# Side chains at the interface between a nanobody and a GIY-YIG nuclease

The target, a GIY-YIG nuclease family protein: MVYYVYILQCSDNSLYTGITTDLKRRISEHNHSEKGAKYTKIRRPVRLVYNEEHTDRSSASKREYEIKKLSRSEKLKIIKRRVDEI

The starting binder, a nanobody (VHH): QLQLVESGGGLVQAGGSLRLSCTASGFVNAMGWFRQGPGKEREFVASIIFVDDKTYYADSVKGRFTISRDNAKNTLYLQMNSLKSEDTAVYYCAARPPGYNRSTSRLKYWGKGTRVTVSS

Folding the sequences together gives this model.
């Protein structure tokens, strides 16, 4: 089972971190459903800007916690490594 | 399947201006422009990273070209001013989507290109 730790960019340019097993479903929930998070519901639309795969929930939860503690500048460094060159 | 549709190419006199557009069919994290002139390899022109709108330009176009985007329309623009004959090329839009799974996380998608011819 694959767990994704992901970062969304919200309409106010803030960054939201979460975990899911299904990125497309969860992002749709953030944008369109009552199942979305309180933070993102008032900041729609949101879009996926980063994800990483984990083989178990424990490692994903630990990584999510680590990312949530990072500054915006540090989060941007993580995001931009994935898109380093077009 | 992400699709990129370029438009705005054409014939223009040296010193003139032209604006290229590229519309993406889905979410993207970065987009950019490349070009291939006659007898040359494809070369980077400009790019924009969507998370912070940081832009990058090839030295040959700095000060003359401006990359921008309209997030609501999912569209990338290239404003080309002070065009020179050496800007004659096929211009290609490129994009990187968010990578919803392992097979798509490293893909770069290309448009079919739009021709720009700069005449004297």
């Amino acid at each position: 089972m694959v767990y994704y730790v992901y970062i969304l960019q919200c309409s106010d340019n803030s960054l939201y971190t979460g975990i899911t097993t299904d990125l497309k479903r969860r992002i749709s929930e953030h944008n369109h459903s009552e199942k979305g998070a309180k933070y993102t519901k008032i900041r729609r639309p949101v879009r996926l800007v980063y994800n990483e795969e984990h083989t178990d929930r424990s490692s994903a939860s630990k990584r999510e916690y680590e990312i949530k503690k990072l500054s915006r500048s540090e989060k941007l460094k993580i995001i931009k490594r994935r898109v380093d060159e077009i | 399947q992400l699709q990129l549709v370029e438009s705005g190419g054409g014939l223009v006199q040296a010193g003139g201006s032209l604006r290229l557009s590229c519309t993406a069919s889905g979410f993207v994290n970065a987009m950019g422009w490349f070009r291939q002139g006659p007898g040359k390899e494809r070369e980077f022109v400009a790019s924009i990273i969507f998370v912070d709108d940081k832009t990058y330009y090839a030295d040959s176009v700095k000060g003359r070209f401006t990359i921008s985007r309209d997030n609501a329309k999912n569209t990338l623009y290239l404003q080309m001013n002070s065009l020179k004959s050496e800007d004659t090329a096929v211009y290609y839009c490129a994009a990187r989507p968010p990578g919803y799974n392992r097979s798509t996380s490293r893909l770069k998608y290309w448009g079919k290109g739009t021709r720009v011819t700069v005449s004297s």

The site on the target has three parts. Strands contribute Q9, the stretch from R47 to N51, and E53. Helices present L23, K24 and I27, along with L76, I79, K80, R82 and V83. A C-terminal tail runs from D84 to I86.

Structures and binding effects here are model predictions, and experiments might show something different. Both chains are numbered sequentially, without an antibody scheme. All mutations are in the binder, and each variant is compared with the working design, the best one so far.

## Contacts along the strand and the last helix

The first variant, N29F/K54Y, is inferior to the starting design by the score. Binder N29 hydrogen-bonds to target R47 and rests against target V49, while binder K54 only grazes target K80. Phenylalanine adds bulk and cannot make a side-chain hydrogen bond, but the variant has no reliable modelled pose, and neither mutation can be singled out.

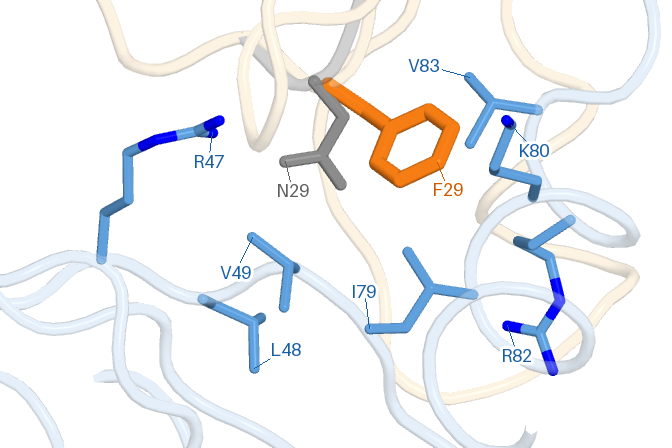
N29F laid onto the earlier design's pose near target R47, V49 and V83, with the old side chain gray, the new one orange and target residues blue. In every panel, a dashed line is a polar contact in that particular model; the text follows the consensus of the predictions, so the two can differ.

With D52K/R96V, predicted affinity is lower. Binder D52 forms a salt bridge with target K80, and binder R96 lies against target V83 and I86 while hydrogen-bonding to the backbone of E85. The variant cannot be placed with confidence. In the old pose, it would set a lysine against a lysine and remove the donor that reaches the tail, either of which could be costly.

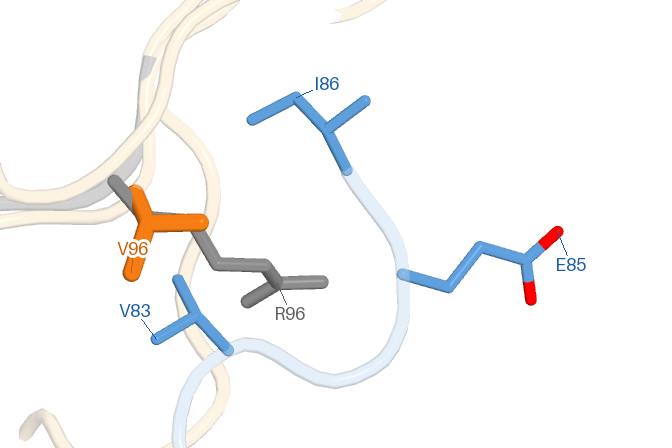
R96V laid onto the earlier design's pose, beside target V83, E85 and I86.

P98Y on its own is inferior by the score. The binder's proline sits against target L48, and with tyrosine there the model finds no convincing pose. Proline is compact and restricts its backbone, so the larger, more flexible replacement may disturb both the fit and the shape of the loop.

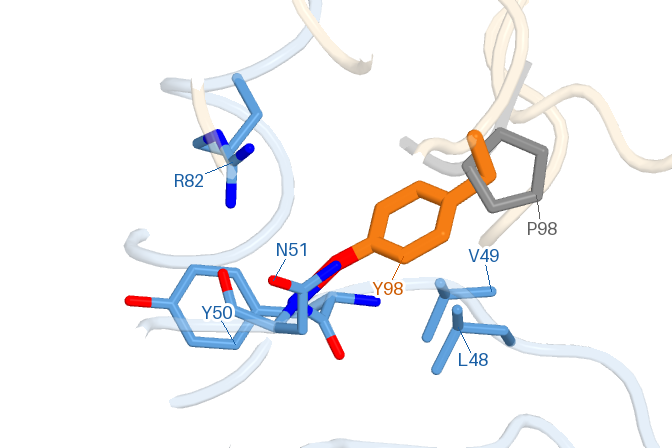
P98Y with target L48, V49, Y50, N51 and R82.

The pair N29W/P98Y also lowers predicted affinity. Large aromatics replace the asparagine that contacts target R47 and V49 and the proline that contacts target L48, and the resulting pose is uncertain. Since P98Y is unfavorable alone, this says little about the tryptophan.

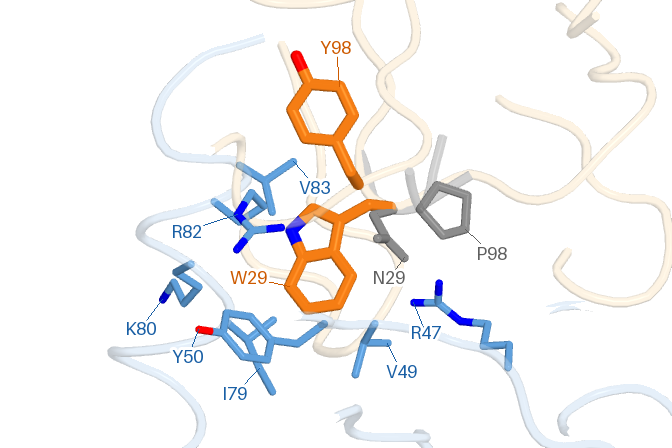
N29W/P98Y laid onto the earlier design's pose, near target R47, V49, Y50 and V83.

## Around the C-terminal tail

R96K/S105G gives much higher predicted affinity and becomes the working design. Binder K96 does what the arginine did, packing against target V83 and I86 and bonding to the E85 backbone. Binder S105 only brushed target R82, and the glycine makes no lasting contact.

The larger changes are elsewhere. Binder F27 gains packing with target K24, I27 and L48, while binder G99 loses a backbone hydrogen bond to target N51 and binder Y100 leaves target L48. Better burial of the F27 ring may explain the gain, though we cannot tell which mutation brings it about.

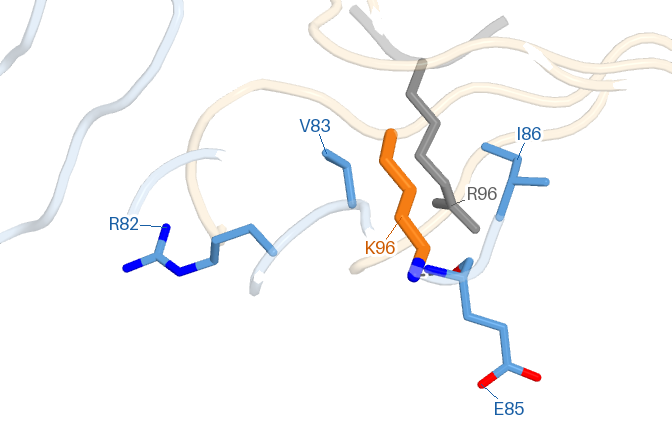
R96K beside target R82, V83, E85 and I86.

Adding G32F makes a variant that is far inferior by the score. Binder G32 has only a glancing contact with target I86, and the phenylalanine version has no dependable pose. A lightly contacting glycine does not necessarily mark an empty pocket: the ring may crowd the target's tail or the nanobody's own side chains.

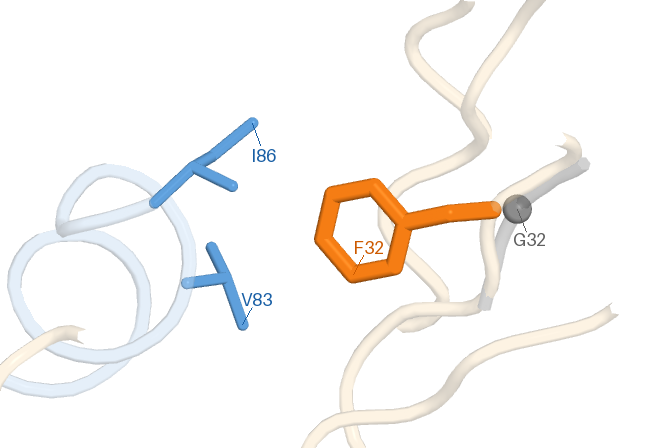
G32F with target V83 and I86.

## The surface from target V49 to the tail

N29G is superior by the score and is carried forward. In the working design, binder N29 has been bonding to the backbone of target V49 and packing against target V49 and V83. Glycine keeps only a light touch on V83.

Meanwhile, binder P98 and Y100 gain backbone hydrogen bonds to target N51, and Y100 settles against target R82. Binder V28 loses its bond to target R47, and binder P98 and R102 lose packing with target Y50 and E53, respectively. Removing the side chain plausibly lets the loops seat more comfortably, even at the price of some contacts.

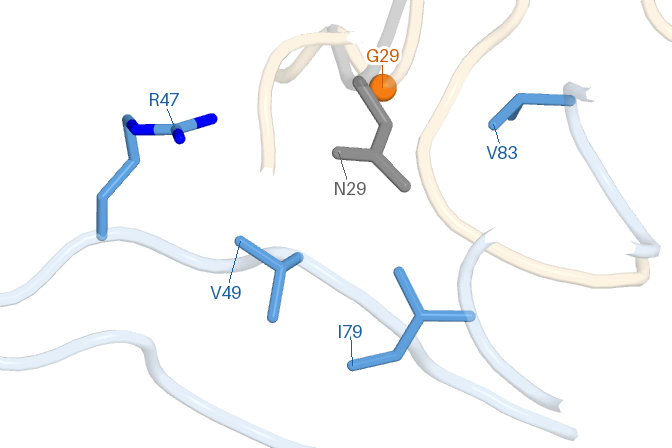
N29G among target R47, V49, I79 and V83.

Predicted affinity falls sharply with V51L/Y100L. Binder L51 retains the valine's backbone hydrogen bond to target Q9 and its packing with target V49, L76, I79 and K80. Binder L100 keeps the backbone bond with target N51 but loses the tyrosine's contact with target R82.

Elsewhere, binder I49 comes off target K80 and binder K96 off target V83, although binder F27 and F44 pick up target L23 and I86, respectively. The longer side chain at 51 might wedge the helix away, or the lost ring at 100 might matter; this variant does not separate the two.

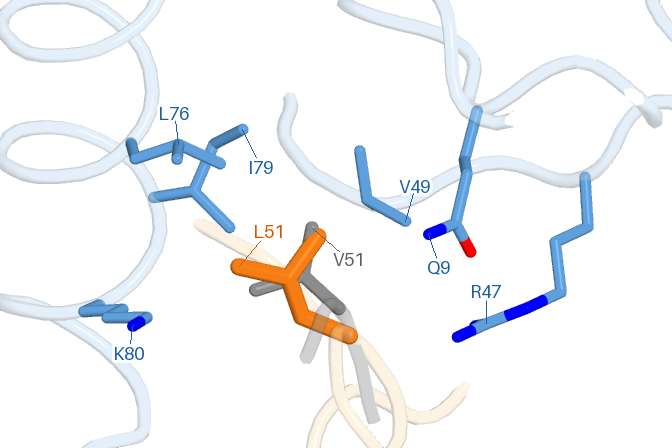
V51L with target Q9, V49, L76, I79 and K80.

G29A/S47Y raises predicted affinity, and both mutations enter the working design. Binder S47 scarcely reached target I86, whereas tyrosine packs against it. Binder A29 lightly touches target V49 as well as V83. Binder P98 and R102 regain target Y50 and E53, while the N51 bonds and R82 packing that came with N29G are lost. Covering a hydrophobic terminal residue with a ring is a reasonable explanation, but the alanine may contribute too.

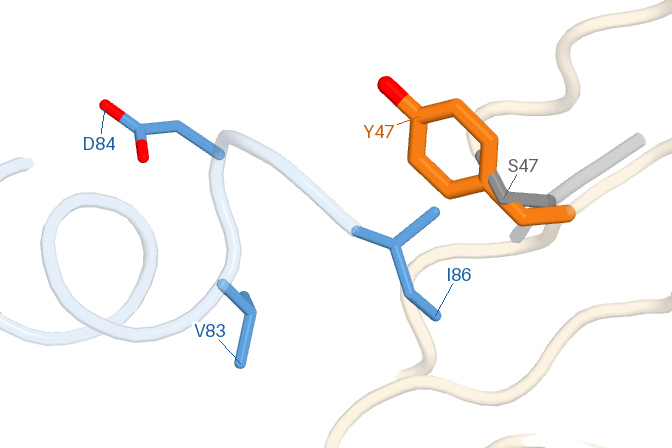
S47Y beside target V83, D84 and I86.

By the score, A29F/R102T is far inferior. Binder A29 just meets target V49 and V83, and binder R102 lies against target E53; the variant yields no trustworthy pose. Every aromatic tried at 29 accompanies a loss, which suggests limited room, although each comes with a second mutation.

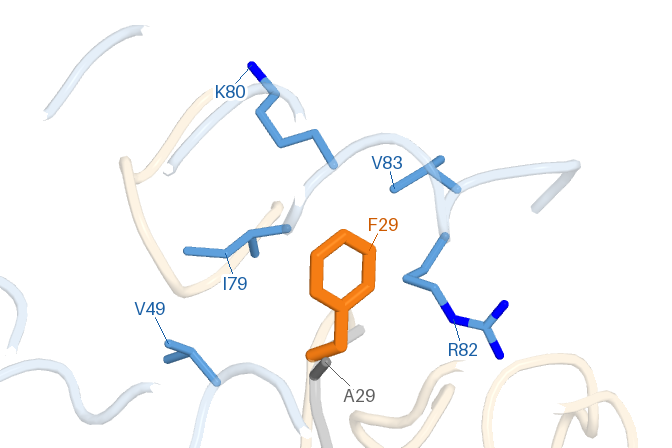
A29F with target V49, I79, K80, R82 and V83.

## Target R47 and the helical patch beside L48

The variant F50Q/G99S has lower predicted affinity. Binder F50 packs against target R47 and also holds it through a backbone hydrogen bond. Glutamine keeps the packing but bonds to target Q9 instead. Binder S99 adds a hydrogen bond to target N51, which the glycine hardly touched.

Binder N71 also loses its bond to target R47, and binder F27 trades target K24 for R47. The new polar contacts apparently do not repay these changes, perhaps because polar groups must give up water to form them.

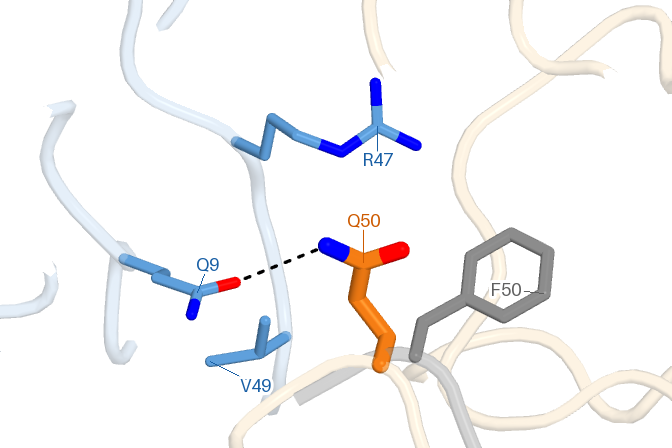
F50Q with target Q9, R47 and V49.

F50K alone is far inferior by the score. The lysine still lies against target R47, but the backbone hydrogen bond is gone and two positive charges now sit close together. Repulsion probably compounds the loss of the ring, particularly as binder R69 is already near that arginine.

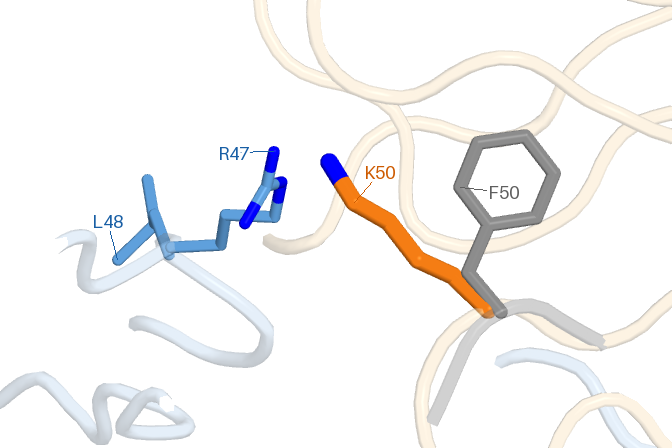
F50K beside target R47 and L48.

With F27L, predicted affinity is much lower. In the working design, binder F27 spans target L23, K24, I27 and L48, whereas leucine merely skims L48. Both side chains are hydrophobic, so this patch seems to need the reach and breadth of the ring as well.

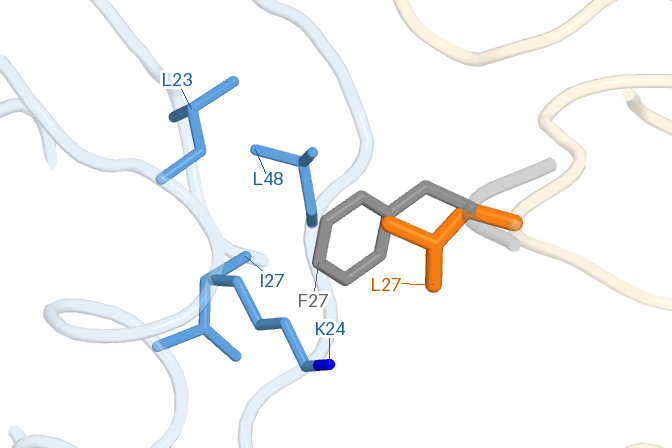
F27L with target L23, K24, I27 and L48.

## The binder's long loop against the strand and tail

K96V/P98Y is far inferior by the score. Binder K96 holds target V83, E85 and I86, while binder P98 now packs along target L48, V49 and Y50 and makes a backbone-to-backbone bond with N51. No reliable pose emerges for the variant. The result agrees with the earlier losses involving valine at 96 and tyrosine at 98, without showing how the cost divides.

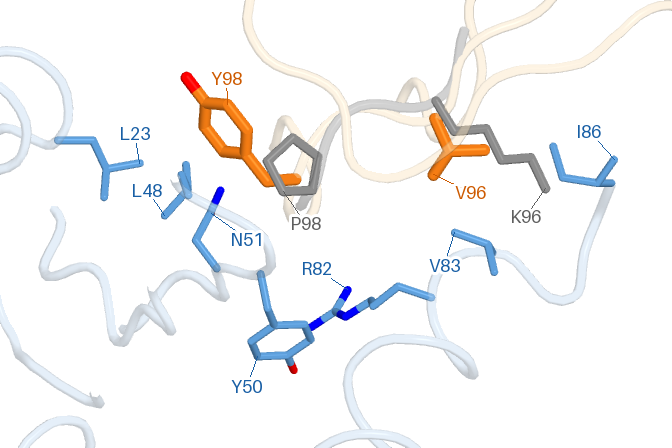
K96V/P98Y with target L48, Y50, N51, V83 and I86.

The single mutation K96N lowers predicted affinity greatly. Asparagine loses the lysine's packing with target V83 and I86 and its bond to the E85 backbone, leaving a faint contact with target R82. Binder K108 also lets go of target I86, and binder R102 of target E53, despite new contacts from binder Y100 to target Y50 and N51. Length is the likely issue: lysine and arginine offer an aliphatic stem with a donor at its tip, while asparagine has the donor without the reach.

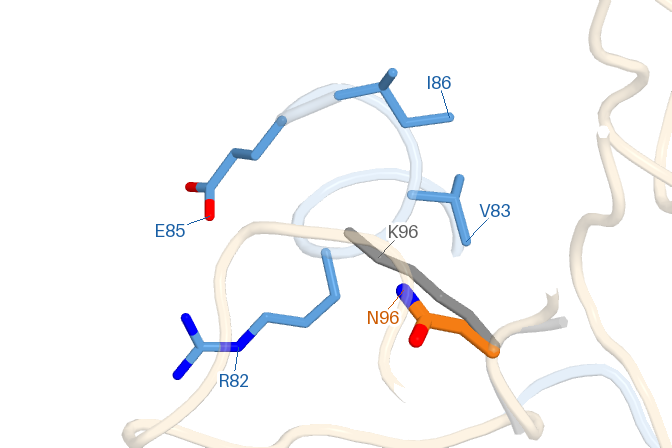
K96N beside target R82, V83, E85 and I86.

For V28Q/K108L, predicted affinity is much lower. Binder V28 is only marginally in contact with target R47 and L48, and glutamine gains a backbone hydrogen bond to R47. Binder K108 packs against target I86 and bonds to its backbone, while leucine makes no persistent contact.

Among other shifts, binder F27 loses target K24 and binder R102 loses target E53. Because I86 ends the chain, a lysine may suit its terminal carboxylate. Losing that pairing is a plausible cause, though K108L is not tested alone.

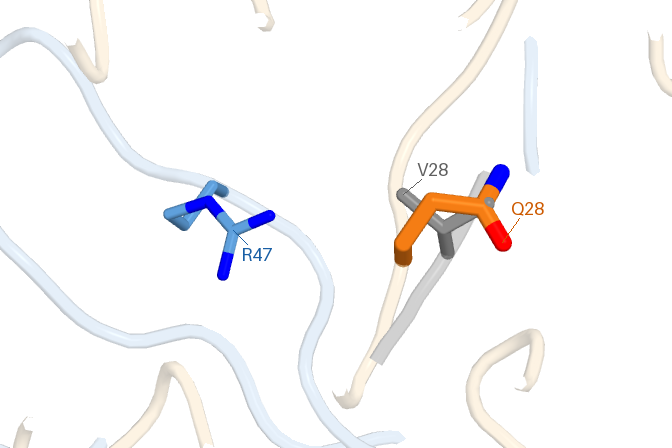
V28Q with target R47.

## The pocket between strand and helix

F50H/V51A is far inferior to the working design by the score. Binder H50 stays against target R47 but lacks the phenylalanine's backbone hydrogen bond. Binder A51 keeps the bond to target Q9 and the packing with target V49 and I79, yet no longer reaches L76 or K80. Binder F27 also loses target K24, while binder P98 gains a backbone bond to target R82. An underfilled pocket and a more polar ring could both contribute.

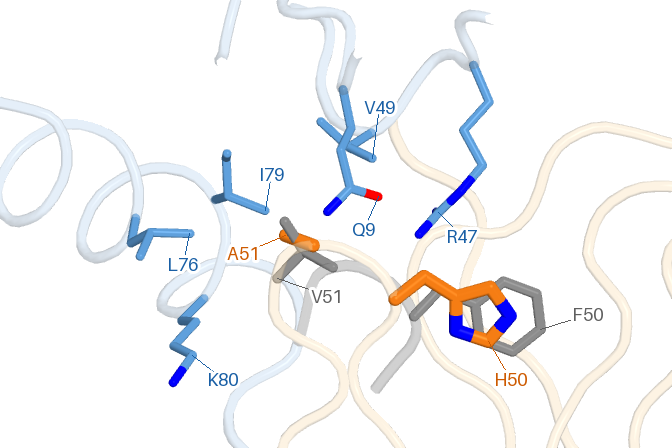
F50H/V51A with target Q9, R47, V49, L76, I79 and K80.

## The whole interface

The best design of the series carries N29A/S47Y/R96K/S105G relative to the start. Its predicted affinity is much higher, and its interface is modelled with confidence.

Its sequence: QLQLVESGGGLVQAGGSLRLSCTASGFVAAMGWFRQGPGKEREFVAYIIFVDDKTYYADSVKGRFTISRDNAKNTLYLQMNSLKSEDTAVYYCAAKPPGYNRSTGRLKYWGKGTRVTVSS

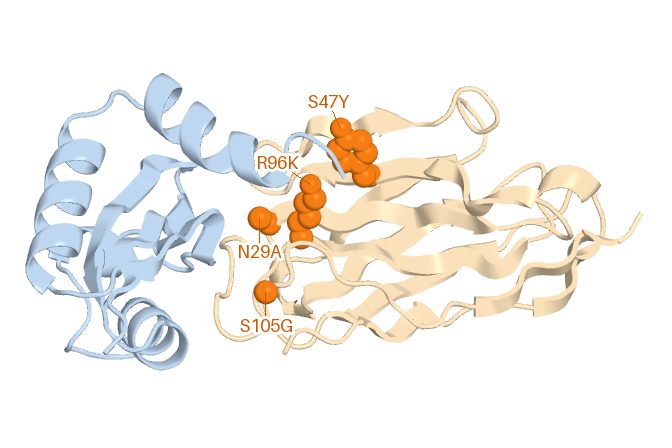
The final complex, with the target pale blue, the binder pale orange and the side chains that differ from the start as orange spheres.

The predictions favor a binder that covers the target's hydrophobic patches and holds its tail. Phenylalanine at binder 27 spans target L23, K24, I27 and L48, and phenylalanine at 50 lies against target R47. Proline at 98 fits along the strand, and a long, positive side chain at 96, lysine in the best design, reaches target V83, E85 and I86. Single mutations support each of these four positions.

Binder position 29 does best when small, as glycine or alanine. On evidence from paired mutations only, the predictions also favor valine at 51 in the pocket around target V49, L76 and I79, aspartate at 52 opposite target K80, and tyrosine at 47 and lysine at 108 against target I86.

The changes to avoid in the binder, by these predictions, are bulky aromatics at 32, 98 and probably 29, a positive charge at 50, and short side chains at 27 or 96. An added hydrogen bond is not expected to help if the packing and bonds around it suffer.